The binder in these rounds, a nanobody, covers a largely helical surface of the CdiI immunity protein domain-containing protein from Burkholderia. Hydrophobic and aromatic side chains lie there among acidic and polar ones, with loops contributing to the patch. All structures are computed rather than measured, as is every verdict on whether a mutation helps binding, hurts it or leaves it alone.

Target: MDTKHVELDQFISIYFGQDFDLFGNTIPEIVADYVSSSTEAERKKLLFDIDEFISLHPTDMEDAFENQFGKWFGVDLWGHTAKSFLEEIKRLLP

Starting nanobody: EVQLVESGGGVVQPGGSLRLSCVASRIIDLSSYMAWYRQTPGNQRDWLATILSGDRTKYADSVKGRFTVSRDNAKNTVYLQMNSLRPEDTALYYCRDMYTNYWGQGTLVTVSS

In silico complex, binder last:
């Protein structure tokens, strides 16, 4: 069943959800833990989902991100916009 | 709707072992991200163990070396093997699907002489 951006949704829900501190206290630490526990296929799909999300929202990315993730994920509390967060995740993926 | 069901609890002497199981309804498979918690009366649920995609595991210090979380994807089941049980392990044990945030109703473990 095609749920849009399934891997991105799982990634944010698990690693930046209510239990984020099981994985680390900073974005680089959390992503490093994700990399150590994920497969190459999962990481490639995550990257694809991020790129697709960005391409689908050229003028409304912040609103789209807030609508999809904002109920539980305060990206501003991590010091980022949606764009800067997604680009930081991409930078940290191998 | 969807329920997680824990089983395998019971009464055991100190030093004993129990294996808990957690299954989901046939309608929904368990996610790759499952966790075990326990709760004593009047307290919040304490995290014990997590199993992640790729079967990587994490444990609370209080149970590390004594408890082992595992899964059998063919049976859509997650397990908690508990060894070297102590009276302070007496609690209601819950499984949780970390992605869907579904919880079970719990299975009681009593460790007493």

Residues are numbered sequentially along each chain, without an antibody numbering scheme. Each round mutates the nanobody that is best so far, called the parent.

## Round 1

What happens with D29→S in CDR1, D55→G in CDR2, and M98→F and Y99→F in CDR3?

Prediction: Computed binding goes down sharply. In the parent, D29 and D55 make no lasting contact, M98 rests against target D19, and Y99 hydrogen-bonds to target D9 while lying against Q10 and S13. The variant cannot be placed reliably on the target, and no single mutation can be blamed. The starting design remains the parent.

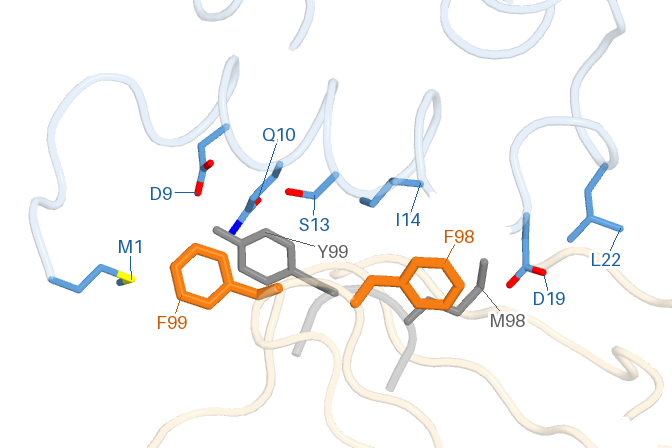
Y99→F and M98→F near target D9, Q10, S13 and D19, with old side chains gray, new ones orange and target residues blue. These views use one predicted model apiece and draw its polar contacts as dashes; the discussion ignores those that don't recur across predictions.

## Round 2

How does L52→I in CDR2 fare?

Prediction: The variant is predicted to bind worse. L52 sits against the ring of target F23, whereas isoleucine only grazes target Y15, and the pose shifts. Binder R56 gains a hydrogen bond to the target's S37 backbone and a salt bridge with E42, but binder M98 loses target D19. Isoleucine branches closer to the backbone, so shape probably matters here as well as hydrophobicity. L52 stays.

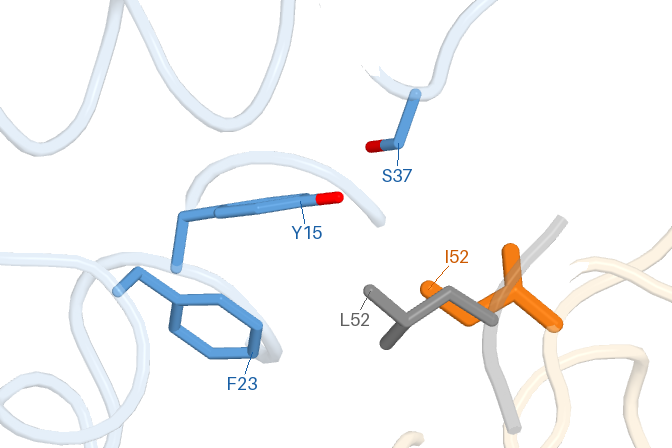
L52→I with target Y15, F23 and S37.

## Round 3

What does Y33→H in CDR1 do?

Prediction: It makes the nanobody less likely to bind, by the model. Like tyrosine, histidine touches target I14, and it adds packing and a hydrogen bond with target Y15. Binder Y37 gains a hydrogen bond to target D19 and binder Y99 reaches I14, while M98 again loses D19. These gains do not explain the decline, though a smaller, more polar ring may suit I14 less well. The mutation is dropped.

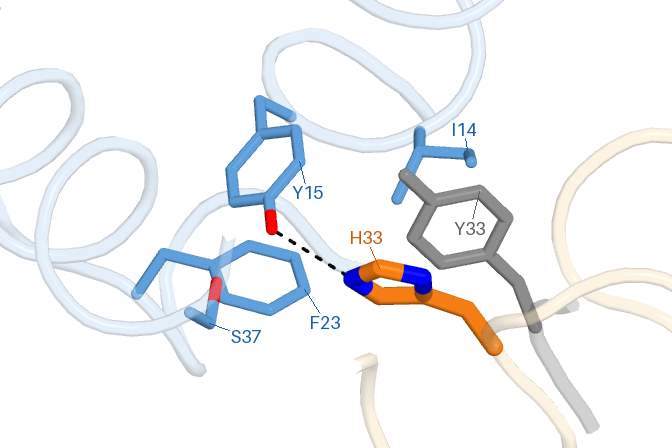
Y33→H beside target I14 and Y15.

## Round 4

What follows from Y99→N in CDR3?

Prediction: The nanobody is predicted to bind far worse, and the model finds no dependable arrangement for the pair. Asparagine can form hydrogen bonds, but it is probably too short to reach target D9 as tyrosine does, and it has no ring to lay across Q10 and S13. Y99 is retained.

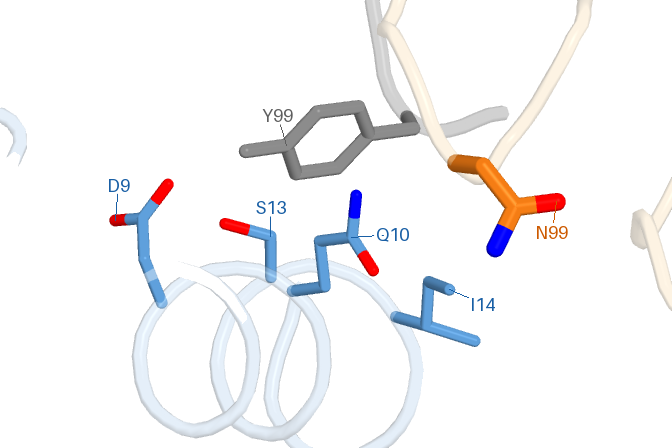
Y99→N with target D9, Q10, S13 and I14.

## Round 5

How do Y33→L in CDR1, S53→T and K58→R in CDR2, and R96→Y in CDR3 fare together?

Prediction: Computed binding falls steeply. In the parent, Y33 touches target I14 and S53 brushes target S37 and E42. K58 lies against target F23, hydrogen-bonds to the L22 backbone and pairs with D33, while R96 pairs with target D19. Tyrosine cannot replace that last salt bridge, but with four mutations and no trustworthy pose, the cause stays open. None is kept.

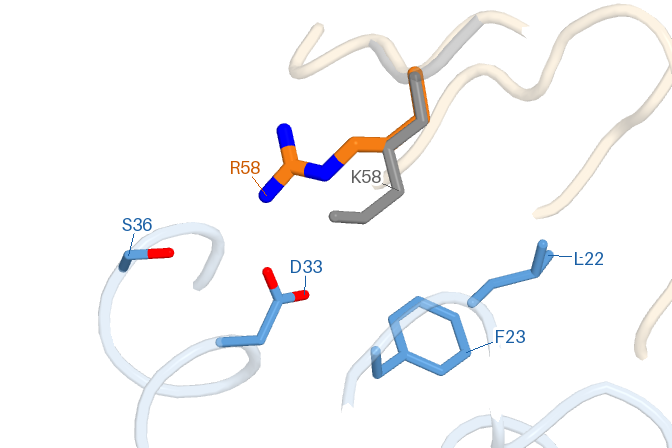
K58→R, with the variant laid onto the parent's pose, near target L22, F23 and D33.

## Round 6

What is the effect of R56→G in CDR2?

Prediction: The variant is predicted to bind better. Arginine's salt bridge with target D33 and its contact with S37 disappear, and glycine makes no lasting contact of its own. Instead, the backbone of binder G54 hydrogen-bonds to that of target S37. Removing a long side chain may let the loop settle closer, which can outweigh an exposed salt bridge. This variant becomes the parent.

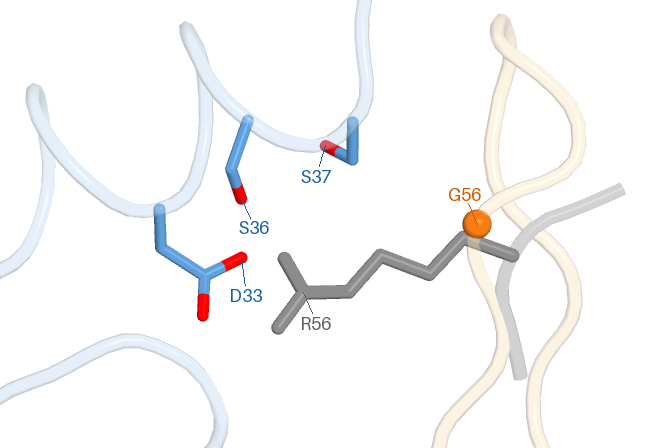
R56→G with target D33, S36 and S37.

## Round 7

What comes of L52→I and D55→S in CDR2 with R96→T and Y99→M in CDR3?

Prediction: This combination is much less likely to bind, by the model, and its placement is uncertain. In the parent, L52 touches target F23 and S37, while D55 has no steady partner. Threonine lacks the charge that pairs R96 with target D19, and methionine lacks the hydroxyl that links Y99 to target D9. Either could contribute, as could L52→I, which was unfavorable alone. The parent stands.

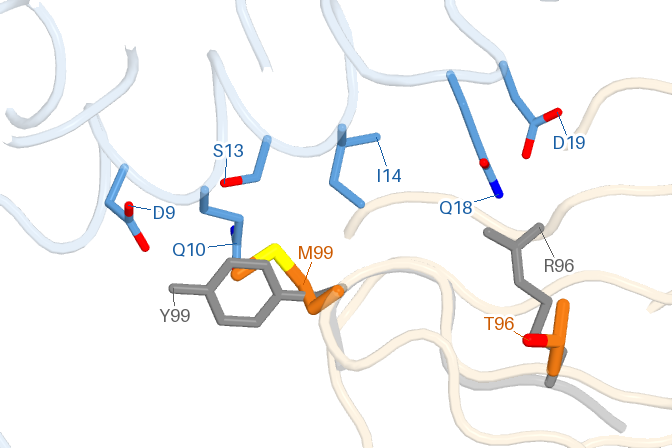
Y99→M and R96→T near target D9, Q10, S13 and D19.

## Round 8

How does Y99→F in CDR3 fare on its own?

Prediction: Computed binding goes down. The ring still lies against target Q10 and S13, but both the hydrogen bond and the packing with target D9 are gone. Since asparagine here gave a larger drop, the ring and the hydroxyl each appear to contribute. Tyrosine stays.

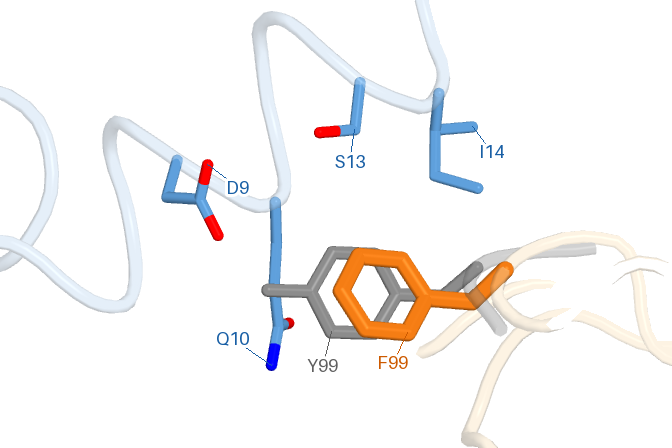
Y99→F beside target D9, Q10 and S13.

## Round 9

What does M34→I in CDR1 do?

Prediction: Computed binding is about the same. Neither side chain keeps contact with the target. This position usually points into a nanobody's core, where one hydrophobic residue can plausibly replace another. The parent keeps M34.

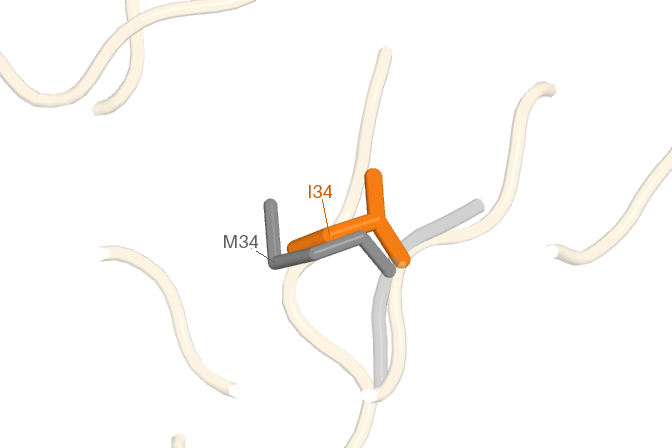
M34→I, with no target residue close enough to be drawn.

## Round 10

What happens with Y33→F in CDR1, S53→G and G54→A in CDR2, and N101→D in CDR3?

Prediction: The nanobody is more likely to bind, by the model. Binder position 33 moves from touching target I14 and Y15 to touching Q10 and I14. G53 only skims target E42, to which serine had hydrogen-bonded, but A54 now makes a backbone hydrogen bond to E42 in place of glycine's bond with target S37. D101 turns a faint contact with target Q18 into a hydrogen bond, and binder D55 comes to rest on target T39. This round cannot apportion the credit, and all four mutations pass into the new parent.

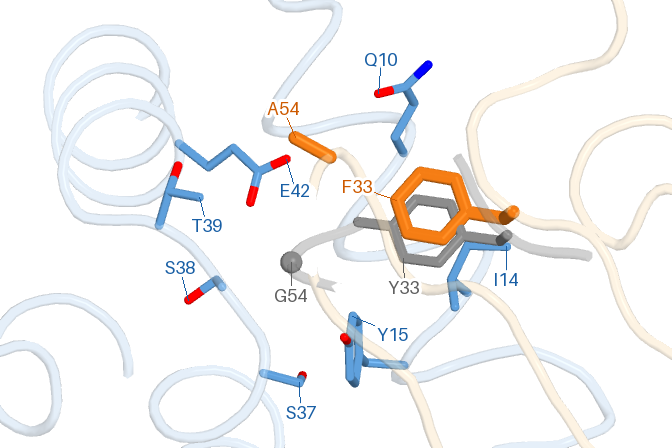
Y33→F and G54→A near target Q10, I14, Y15, S37 and E42.

## Round 11

What if F33→Y restores the original CDR1 residue?

Prediction: The variant is predicted to bind worse. Both rings touch target Q10 and I14, so the contacts do not explain the difference. Perhaps a hydroxyl is costly to accommodate near hydrophobic I14, which would also fit histidine's result. The reversal isolates a preference for phenylalanine in this parent, and F33 stays.

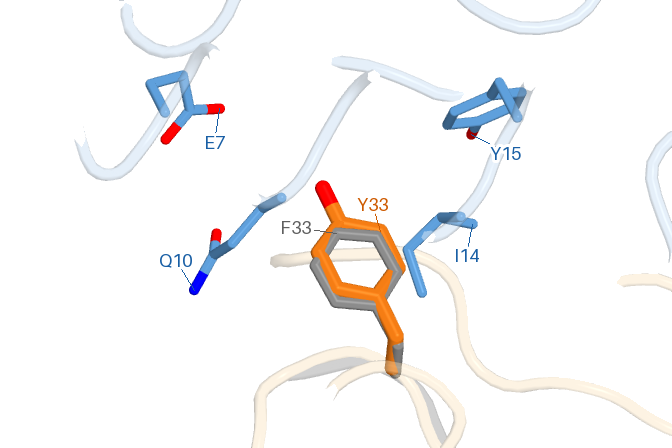
F33→Y with target E7, Q10, I14 and Y15.

## Round 12

How do L52→M and A54→G in CDR2 fare with R96→K and Y99→F in CDR3?

Prediction: Computed binding drops a long way, and no convincing complex emerges. In the parent, these positions hold target F23 and S37, E42, D19, and the patch around D9, respectively. Each swap looks conservative, and lysine even keeps arginine's charge, but together they may loosen several anchors at once. Only Y99→F has been seen to be unfavorable alone. The set is discarded.

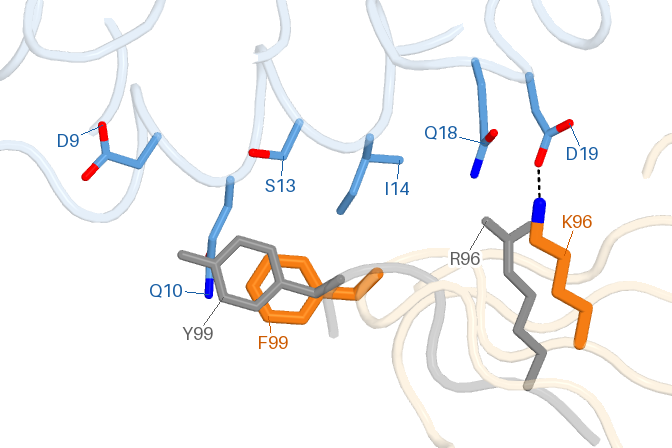
Y99→F and R96→K near target D9, Q10, S13 and D19.

## Round 13

What results from F33→W in CDR1 with L52→F, G53→R and G56→L in CDR2?

Prediction: The nanobody is predicted to bind much worse. W33 still touches target Q10 and I14, and F52 keeps target F23 but loses S37. R53 forms salt bridges with target E7 and E42, and binder Y37 hydrogen-bonds to target D19. L56 leans on target S37, replacing a backbone hydrogen bond that G56 makes in this parent. Binder A54 loses its bond to target E42, and D55 leaves T39. Four larger side chains may crowd CDR2 out of its close fit, despite the new charge pairs. The parent is unchanged.

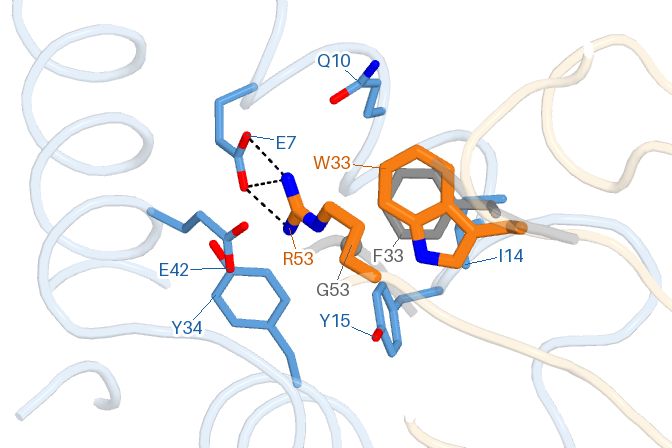
F33→W and G53→R near target E7, Q10, I14 and E42.

## Round 14

What is the effect of D55→Q in CDR2?

Prediction: Computed binding goes up. Both residues rest against target T39, so no new contact accounts for the gain. One plausible reason is that neutral glutamine removes a negative charge facing an acidic surface that includes target E42. Q55 is carried forward.

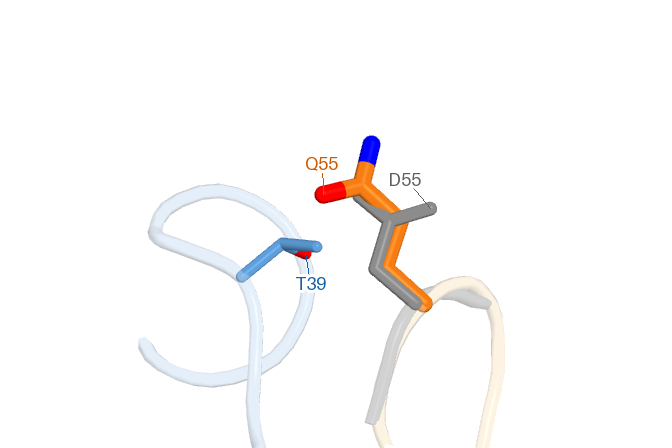
D55→Q beside target T39.

## Round 15

How does L52→D in CDR2 fare?

Prediction: The variant is far less likely to bind, by the model, which cannot settle on a pose. Leucine offers a hydrocarbon surface to target F23. Aspartate would put a charge against that ring, probably paying to shed water with nothing to compensate. L52 remains.

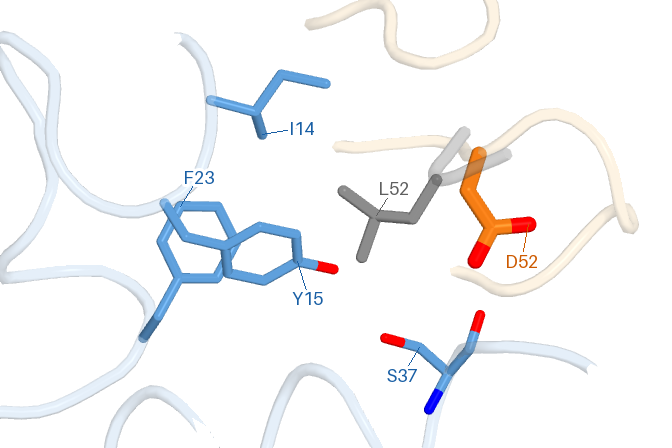
L52→D with target I14, Y15, F23 and S37.

## Round 16

What comes of F33→Y in CDR1, A54→D and Q55→G in CDR2, and Y99→F in CDR3?

Prediction: Computed binding goes down heavily, with no reliable placement. F33→Y and Y99→F, at the contacts with target I14 and D9, were each unfavorable alone. In addition, A54→D puts an acid where the parent bonds to target E42, and Q55→G removes the side chain touching target T39. Their shares cannot be separated, and the parent is kept.

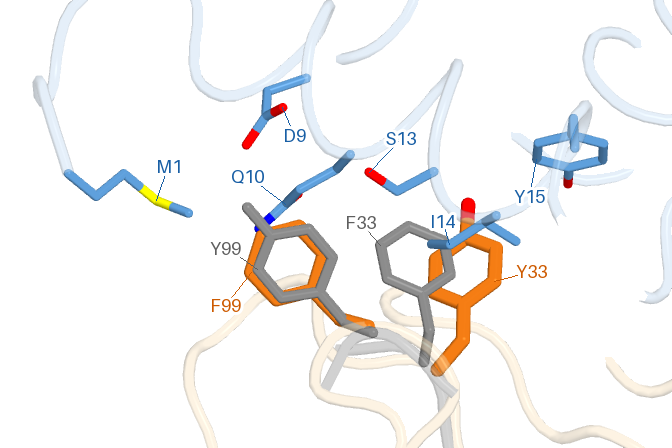
Y99→F and F33→Y near target D9, Q10, S13 and I14.

## The resulting design

The best design comes from round 14 and carries Y33→F, S53→G, G54→A, D55→Q, R56→G and N101→D. It is predicted to bind far better than the starting nanobody, with a confidently modelled interface.

Final nanobody: EVQLVESGGGVVQPGGSLRLSCVASRIIDLSSFMAWYRQTPGNQRDWLATILGAQGTKYADSVKGRFTVSRDNAKNTVYLQMNSLRPEDTALYYCRDMYTDYWGQGTLVTVSS

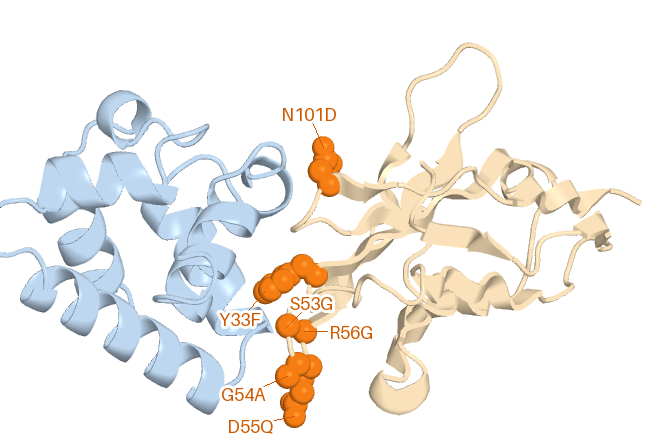
The whole final complex, with the target pale blue, the binder pale orange and side chains that differ from the start as orange spheres.

## What this target wants

The predictions favor three well-fitted side chains on the binder: phenylalanine at 33 against target Q10 and I14, leucine at 52 against target F23, and tyrosine at 99, with its ring on target Q10 and S13 and its hydroxyl at D9. Along the target's S37 to E42 stretch, they favor a compact CDR2 with glycine at 56 and neutral glutamine at 55.

Other contacts support the modelled interface, though no round tests them singly. Binder K58 and R96 supply positive charges for target D33 and D19, beside which M98 also sits. Framework W47 covers target L22, A54 makes a backbone hydrogen bond to target E42, and D101 bonds to target Q18.

The predictions argue against more polar rings at binder position 33, isoleucine or aspartate at 52, aspartate at 55, and losing the ring or hydroxyl at 99. They also discourage enlarging several residues in and around CDR2 at once, even when doing so adds salt bridges.